# Antibody Fv mutations against an archaeal DUF4398 domain-containing protein

Target, whose residues carry no prefix: MADEKGGKQMAAFLIKKGDYLSGLAVTHAQSAEHEKAKKLYLQAASWYKKAGAEEKKKGAISLAREQASLEQEADK

Starting Fv, with heavy (H:) and light (L:) chains each numbered sequentially: VH: EVQLEQSGAELMKPGASVKISCKATGYTFTKYLMEWIKQRPGHSLEWIGEIRPGEGDAYYNEKVKGKVTFTADASSNTAYMQLSSLTSEDSAVYYCARSGYSGSYWGQGTTLTVSS VL: DIELTQSPATLSVTPGDSVSLSCRASQSFVFQFHWYQQKSHESPRLLIKYDKHRDSGIPSRFSGSGSGTDFTLSINSVETEDFGVYFCQQINVLPRTFGGGTKLDIK

Modelled complex:
């Protein structure tokens, strides 16, 4: 019981770290800074992985992939 | 000009399978995710999933697990969605879409009618 | 899955009125929302991306706002071409999800 509550608090803390990085990524994506946004989404995904937040991790990876595509288009 | 052109309406019997196509023009097909969305009459939009056309890997909404398969053919710039074991619940308009930071482009929709 | 609750389900207004459409997420989290308009027999059209950025060609009377779990699409001085159904979508969590829609009708 106490171990389960401690585990939930740790996961919530790790998720908050991912959330912060995702928010920064959004700011850079909106400014067309696609490489920075990509890196921040991948960092967020790493924190979500540590938290066991599989759906959030996959979402962050998907958003990072979108940024990578936009960066390559901009190079043309 | 980005365009997504979908295959025509389908009238199917329960238990059959159908394959809906989405041909992309005006952009590099393999660089962008392709999304699929379902809309039953009078209902909201339902995200079915996405595919990376170059790699072929896909993510499916768990609600459609076992029902739907995405494929893509880079040589023809065409994405496909196959629905199996059709029921009346599959009667809907299906859209392919490329949405994101660079803009939003939707196919015209493909109406699937499954008559019982 | 993230559930998005849109309210009201139907909103009847006279052209010239200003309105606000609500979208509420089932979890407190930093969300990025898109807003779509769908007119009868048409594909959805993106209006607002990333909470508050209008897509190309979208009139300035459309604006997005909000944070946390509560997001709003505002239409200042509704015009006759604005009637239709409006959907919100969250894009941060897979599966991506749409709200149930708000129908904007002429009074």
């Amino acid at each position: 019981m106490a171990d389960e509550k401690g585990g939930k608090q740790m996961a919530a803390f790790l998720i908050k770290k991912g959330d912060y990085l995702s928010g920064l990524a959004v700011t850079h994506a909106q400014s067309a800074e696609h490489e920075k946004a990509k890196k921040l989404y991948l960092q967020a995904a790493s924190w979500y992985k540590k938290a066991g937040a599989e759906e959030k991790k996959k979402g962050a990876i998907s958003l990072a992939r979108e940024q990578a595509s936009l960066e390559q288009e901009a190079d043309k | 000009e980005v365009q997504l052109e979908q295959s025509g309406a389908e009238l199917m019997k329960p238990g059959a399978s159908v394959k809906i196509s989405c041909k992309a023009t005006g952009y590099t097909f393999t660089k962008y995710l392709m999304e699929w969305i379902k809309q039953r009459p009078g209902h909201s939009l339902e995200w079915i999933g996405e595919i990376r056309p170059g790699e072929g890997d896909a993510y499916y909404n768990e609600k459609v697990k076992g029902k739907v398969t995405f494929t893509a053919d880079a040589s023809s710039n065409t994405a496909y969605m196959q629905l199996s074991s059709l029921t009346s619940e599959d009667s809907a308009v299906y859209y392919c879409a490329r949405s994101g930071y660079s803009g939003s482009y939707w196919g015209q929709g493909t109406t699937l009618t499954v008559s019982s | 899955d993230i559930e998005l609750t849109q309210s009201p389900a139907t909103l009847s207004v006279t052209p010239g009125d200003s309105v606000s459409l609500s979208c509420r997420a089932s979890q407190s989290f930093v969300f990025q929302f898109h807003w779509y308009q769908q007119k009868s027999h048409e594909s959805p059209r993106l209006l607002i991306k990333y909470d508050k950025h209008r897509d190309s060609g979208i009139p300035s009377r459309f604006s997005g706002s909000g944070s946390g779990t509560d997001f709003t699409l505002s239409i200042n001085s509704v015009e006759t071409e604005d009637f239709g159904v409006y959907f919100c979508q969250q894009i941060n969590v897979l599966p991506r999800t749409f709200g149930g829609g708000t129908k904007l009708d002429i009074k």

Every structure here is computed, and every statement about binding is a prediction from the modeled interface, not a measurement.

## Candidate 1

The mutations are K to Q at position H:31 and S to D at H:102. The predicted verdict is destabilizing for binding. The pair removes a positive charge from CDR-H1 and adds a negative one to CDR-H3. Neither this candidate nor the start docks reliably, so contacts cannot explain the difference. The start remains the reference, the design each candidate is built on and compared with.

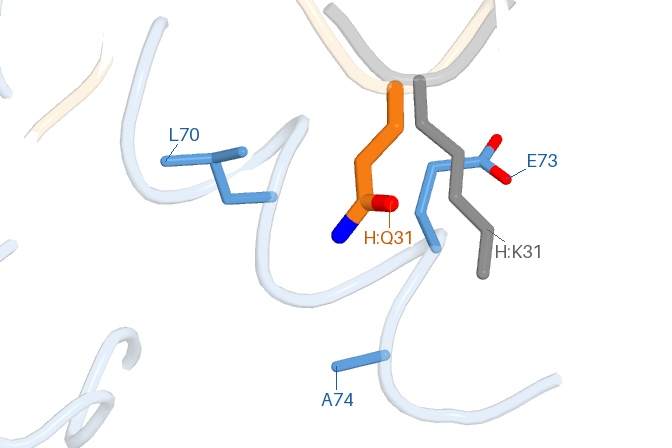
K to Q at H:31 near target L70, E73 and A74, with the old binder laid onto the new pose (old side chain gray, new orange, target blue). Only one of the repeated predictions is pictured each time, with dashes for its possible hydrogen bonds; the text goes by what most predictions agree on, which may be fewer bonds.

## Candidate 2

For K to D at position H:31 with F to E at L:29, predicted binding worsens. CDR-H1 has a charge reversed, and CDR-L1 trades an aromatic ring for a carboxylate. The placement is still too uncertain to suggest a cause, and both mutations are dropped.

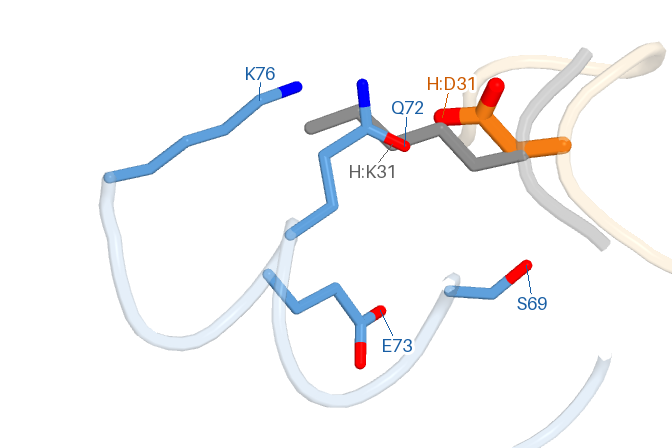
K to D at H:31, with target S69, Q72, E73 and K76.

## Candidate 3

Next to the reference, the candidate with Y to K at position H:59 is predicted to bind worse. A flexible cation replaces a broad ring in CDR-H2, but there is no dependable pose in which to interpret the change. H:Y59 stays.

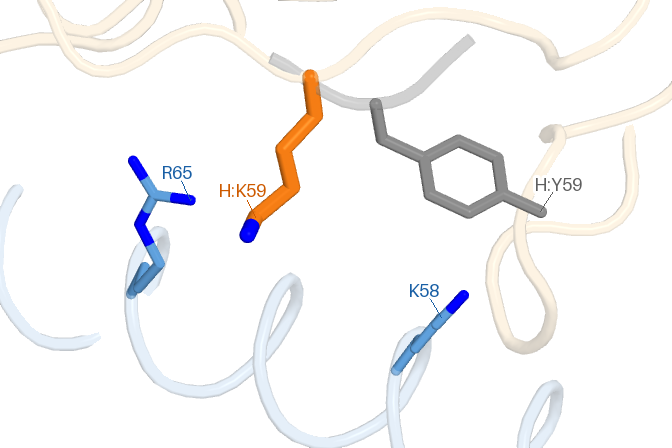
Y to K at H:59, with target K58 and R65.

## Candidate 4

With L to W at position H:33 and L to I at L:94, the binder's modeled hold on the target is far stronger. A well-defined complex appears. In CDR-H1, H:W33 lies against S62 and R65 and hydrogen-bonds to S62, including its backbone. In CDR-L3, L:I94 rests on K58 and G59 and forms a backbone-to-backbone hydrogen bond with target E55.

Tryptophan offers a wide face and a hydrogen-bond donor that leucine lacks, while the β-branched isoleucine may steady its loop. Either could be responsible. This candidate becomes the reference.

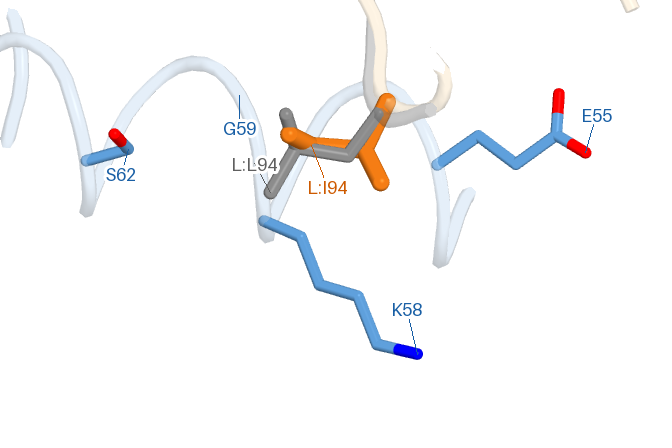
L to I at L:94, with target E55, K58, G59 and S62.

## Candidate 5

The model suggests that W to L at position H:33, together with P to R at L:95, greatly hinders recognition of the target. The pose becomes unreliable again. Leucine cannot supply the indole's hydrogen bonding to S62, and although L:P95 only grazes target E55, its ring may shape CDR-L3. The two effects cannot be separated, and the reference stands.

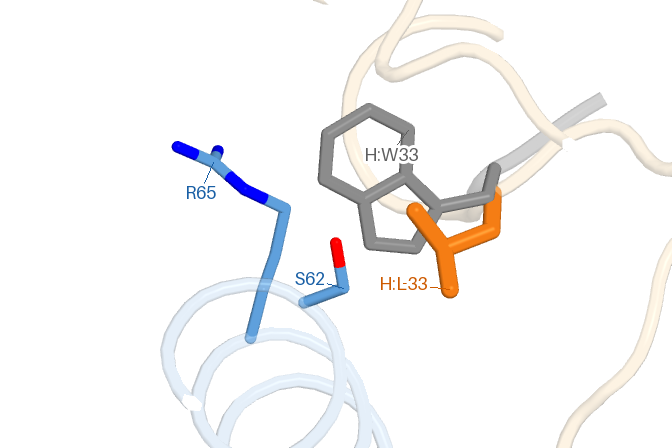
W to L at H:33, with target S62 and R65.

## Candidate 6

Carrying W to S at position H:33 and Q to M at L:32, the binder forms a predicted interaction far weaker than that of the reference. The small H:S33 makes no lasting contact where tryptophan covered S62 and R65. In CDR-L1, L:M32 still meets V26 but lacks the glutamine's hydrogen bond to Y41. The pose shifts, and H:Y32 leaves S69. This fits an anchoring role for H:W33 without isolating it. Neither mutation is kept.

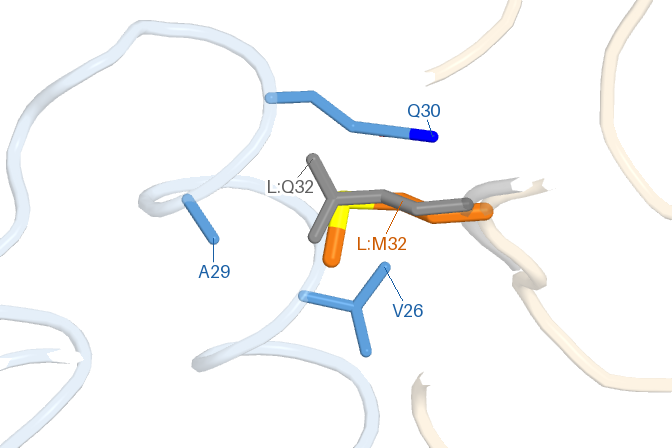
Q to M at L:32 near target V26, A29 and Q30, with the old binder laid onto the new pose.

## Candidate 7

The mutations are R to K at position H:52 and G to P at H:100. The predicted verdict is strongly destabilizing, and the binder no longer settles into a clear pose. In the reference, H:R52 lies along R65 despite their like charges and hydrogen-bonds to S69, while H:G100 only brushes E66. Lysine lacks arginine's flat guanidinium group, and proline restricts the CDR-H3 backbone. Either might be the cause, and both are discarded.

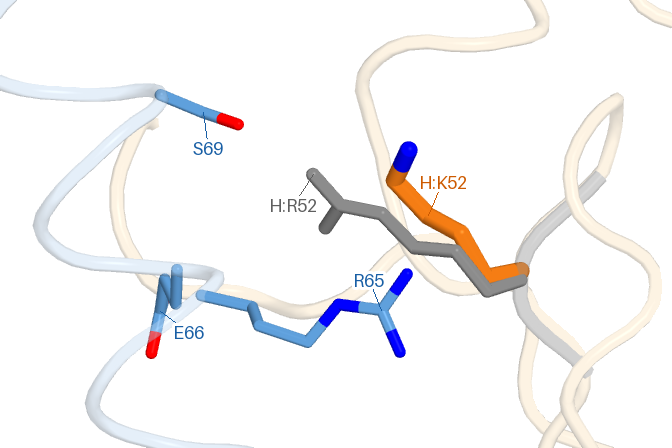
R to K at H:52 near target R65, E66 and S69, with the variant laid onto the earlier design's pose.

## Candidate 8

For V to A at position L:93, predicted binding improves. Valine contacts target E55, whereas the smaller alanine meets both E55 and K56. The backbones of L:D1 and L:S28 gain hydrogen bonds to E55 and K56, respectively. H:Y32 moves from S69 to L70, and L:Q32 loosens from V26. Trimming the side chain probably lets CDR-L3 sit closer to this helix. This is the new reference.

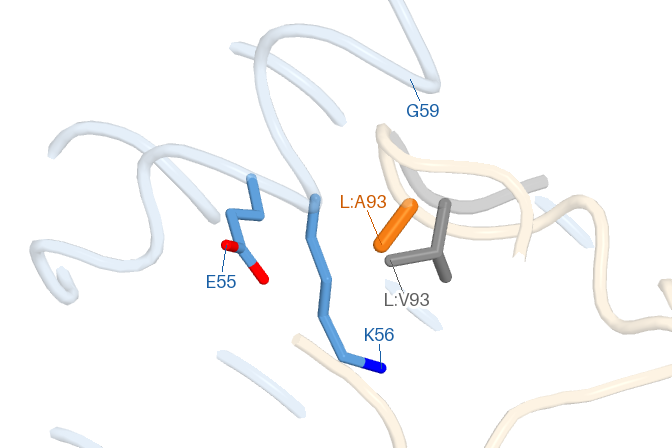
V to A at L:93, with target E55, K56 and G59.

## Candidate 9

Next to the reference, the candidate with E to D at position H:55 and Q to H at L:32 is predicted to bind about equally well. H:E55 skims R65, and H:D55 makes no stable contact here. L:H32 turns glancing contacts with S22, V26 and Y41 into firm ones and hydrogen-bonds to Y41. However, hydrogen bonds from H:R52 to S69 and from L:N92 to K56 disappear. Gains and losses may cancel, and the reference is unchanged.

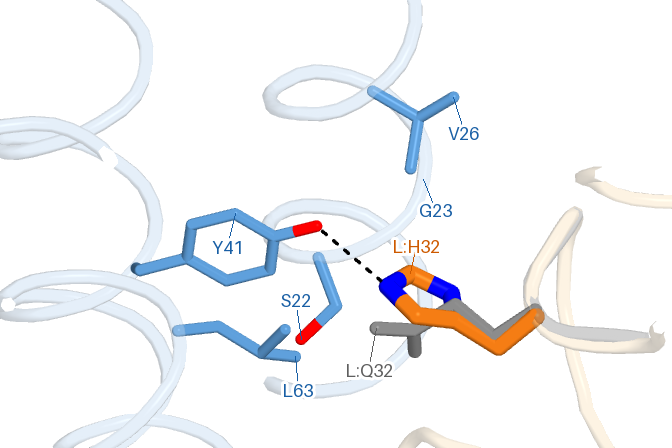
Q to H at L:32, with target S22, G23, V26, Y41 and L63.

## Candidate 10

With E to D at position H:55 and G to T at H:100, the modeled hold on the target is stronger. This time H:D55 forms a salt bridge with R65, while H:T100 has no persistent target contact. H:K31 gains contact with L70 and E73, and H:W33 with E66, although H:Y32 loses E73 and H:R52 its bond to S69.

The same aspartate made no bridge in candidate 9, so its effect seems to depend on context, perhaps on threonine reshaping CDR-H3. Both mutations enter the reference.

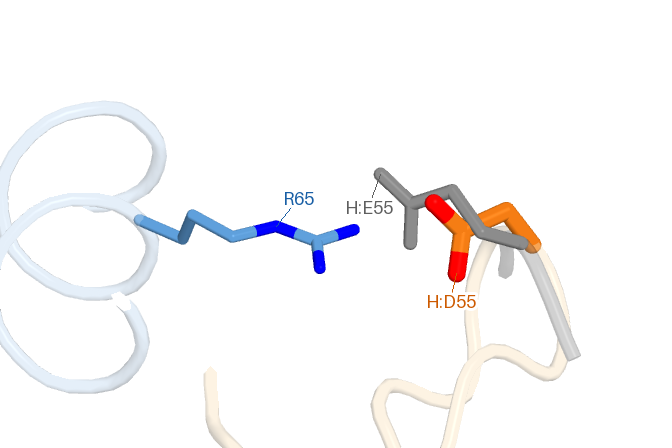
E to D at H:55, with target R65.

## Candidate 11

The model suggests that G to T at position H:26 with Y to L at H:101 has little effect on recognition. H:26 stays clear of the target. H:Y101 hydrogen-bonds to Y41 and nestles against L63 and E66, whereas H:L101 meets L70 instead. That nonpolar contact may compensate for the lost ones. The pair is not carried forward.

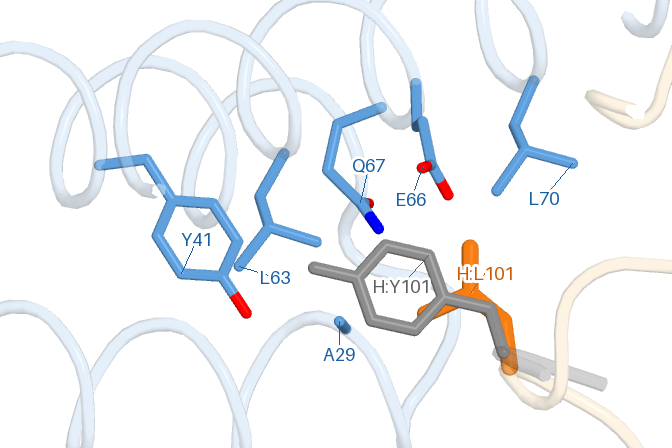
Y to L at H:101, with target A29, Y41, L63, E66, Q67 and L70.

## Candidate 12

Carrying H to I at position L:53, the binder forms a predicted interaction that roughly matches that of the reference. Both side chains only brush Q30, so this CDR-L2 position appears peripheral. H:Y101 loses contact with L63 at no evident cost. The reference keeps its histidine.

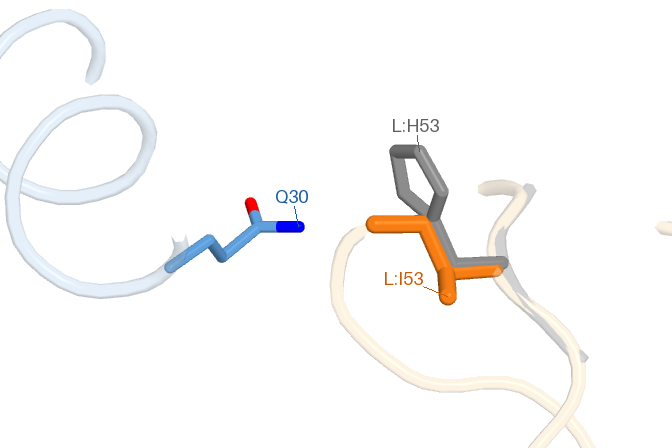
H to I at L:53, with target Q30.

## Candidate 13

The mutations are N to Y at position L:92 and R to K at L:96. The predicted verdict is strongly destabilizing. L:N92 hydrogen-bonds to Y48 and K56. The larger L:Y92 still touches both but hydrogen-bonds to D19 instead, and L:K96 loses the arginine's light contacts with G59, S62 and L63. L:S28 also loses its backbone bond to K56, and L:V30 leaves D19. The ring may crowd this polar patch, though the lysine could contribute. Both are dropped.

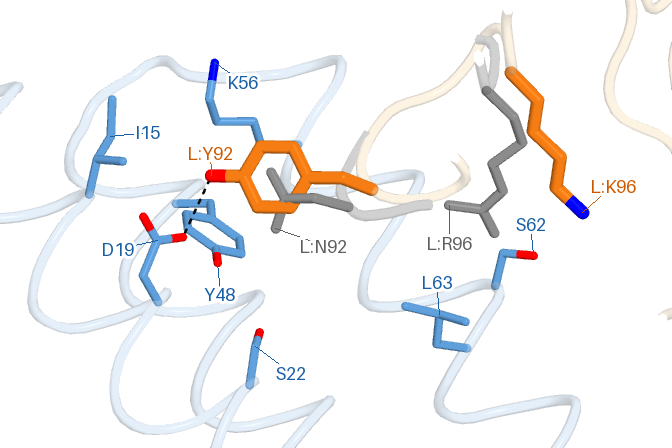
N to Y at L:92 and R to K at L:96, with target I15, D19, S22, Y48, K56, S62 and L63.

## Candidate 14

For D to E at position H:57 with S to K at H:102, predicted binding holds about steady. The longer H:E57 keeps the salt bridge to R65 but no longer lies against it, suggesting that charge matters more than length here. H:102 engages the target in neither form. H:K31 trades contacts with L70 and E73 for hydrogen bonds to S69 and Q72. The reference stays.

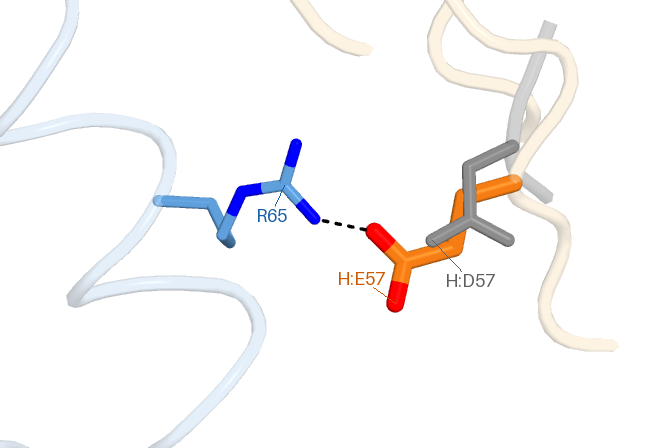
D to E at H:57, with target R65.

## Candidate 15

Next to the reference, the candidate with Y to F at position H:101 and N to Y at L:92 is predicted to bind far worse, and its placement becomes uncertain. Phenylalanine lacks the hydroxyl for bonding to Y41, but so did the leucine tolerated in candidate 11. Suspicion therefore falls more on L:Y92, shared with candidate 13. Neither mutation is retained.

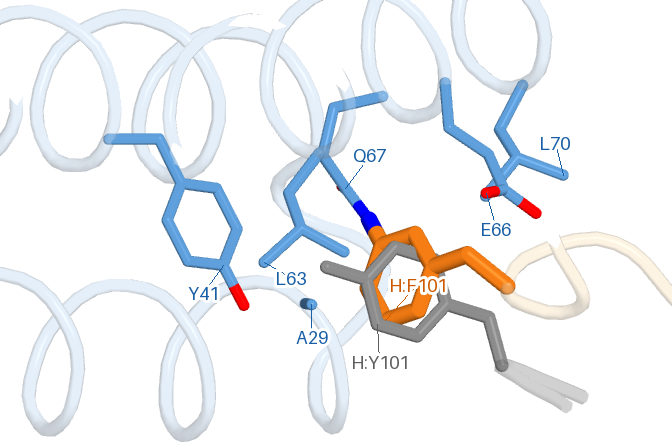
Y to F at H:101, with target A29, Y41, L63, E66, Q67 and L70.

## Candidate 16

With N to Y at position L:92 alone, the modeled hold on the target is far weaker. Tyrosine again bonds to D19 and touches K56, giving up the asparagine's hydrogen bonds to Y48 and K56. Across the interface, H:K31 and H:Y32 slip off L70. This mutation alone can account for a large loss, as seen in candidates 13 and 15, probably because a compact amide fits between Y48 and K56 better than a ring. L:N92 stays.

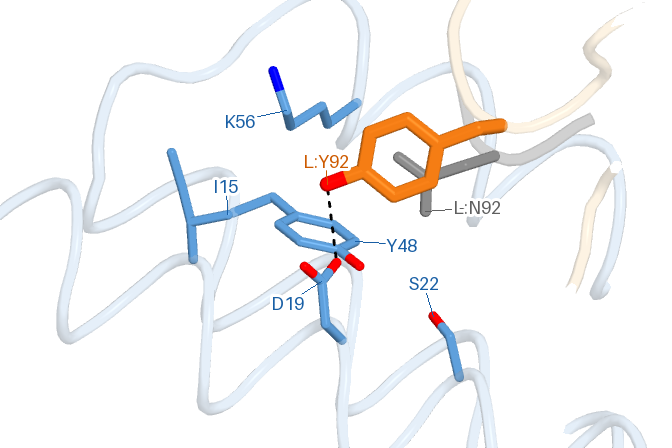
N to Y at L:92, with target I15, D19, S22, Y48 and K56.

## Candidate 17

The model suggests that P to D at position L:95 greatly hinders recognition, leaving no trustworthy pose. Proline makes only slight contact with target E55. Aspartate could repel that residue, but the oppositely charged arginine also accompanied a lost pose in candidate 5. A role for proline in holding the shape of CDR-L3 fits both results. The mutation is dropped.

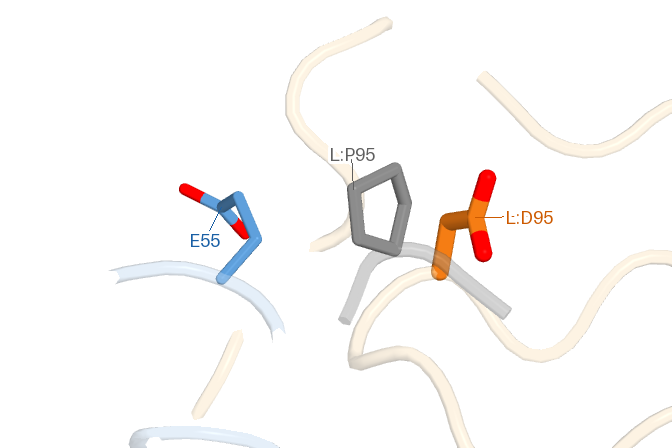
P to D at L:95, with target E55.

## The best design and what the target asks for

Candidate 10 is the best overall, with a confidently modeled interface and far better predicted binding than the start. It carries H:W33, H:D55, H:T100, L:A93 and L:I94.

Final sequence: VH: EVQLEQSGAELMKPGASVKISCKATGYTFTKYWMEWIKQRPGHSLEWIGEIRPGDGDAYYNEKVKGKVTFTADASSNTAYMQLSSLTSEDSAVYYCARSTYSGSYWGQGTTLTVSS VL: DIELTQSPATLSVTPGDSVSLSCRASQSFVFQFHWYQQKSHESPRLLIKYDKHRDSGIPSRFSGSGSGTDFTLSINSVETEDFGVYFCQQINAIPRTFGGGTKLDIK

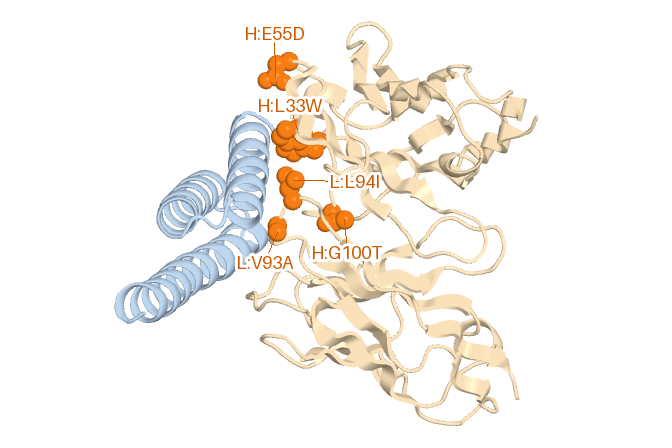
The whole final complex, with the target pale blue, the binder pale orange and side chains that differ from the start as orange spheres.

On the target helix bearing S62, R65 and E66, the predictions favor a large hydrogen-bonding aromatic at H:33 and carboxylates at H:55 and H:57 facing R65. H:E50 and H:S99 add hydrogen bonds to S62 and E66, and H:Y101 reaches Y41 and L63.

Around target E55 to G59, they favor a compact CDR-L3: an amide at L:92 for Y48 and K56, a small alanine at L:93, isoleucine at L:94 with its backbone bonded to E55, and proline at L:95. L:V30, L:F31 and L:Y50 supply nonpolar surface along G23 and V26.

The predictions most clearly disfavor tyrosine at L:92 and aspartate at L:95. Shrinking H:W33, or combining lysine at H:52 with proline at H:100, also looks costly, though that evidence comes from paired mutations. L:53, H:26 and H:102 appear to offer little to gain.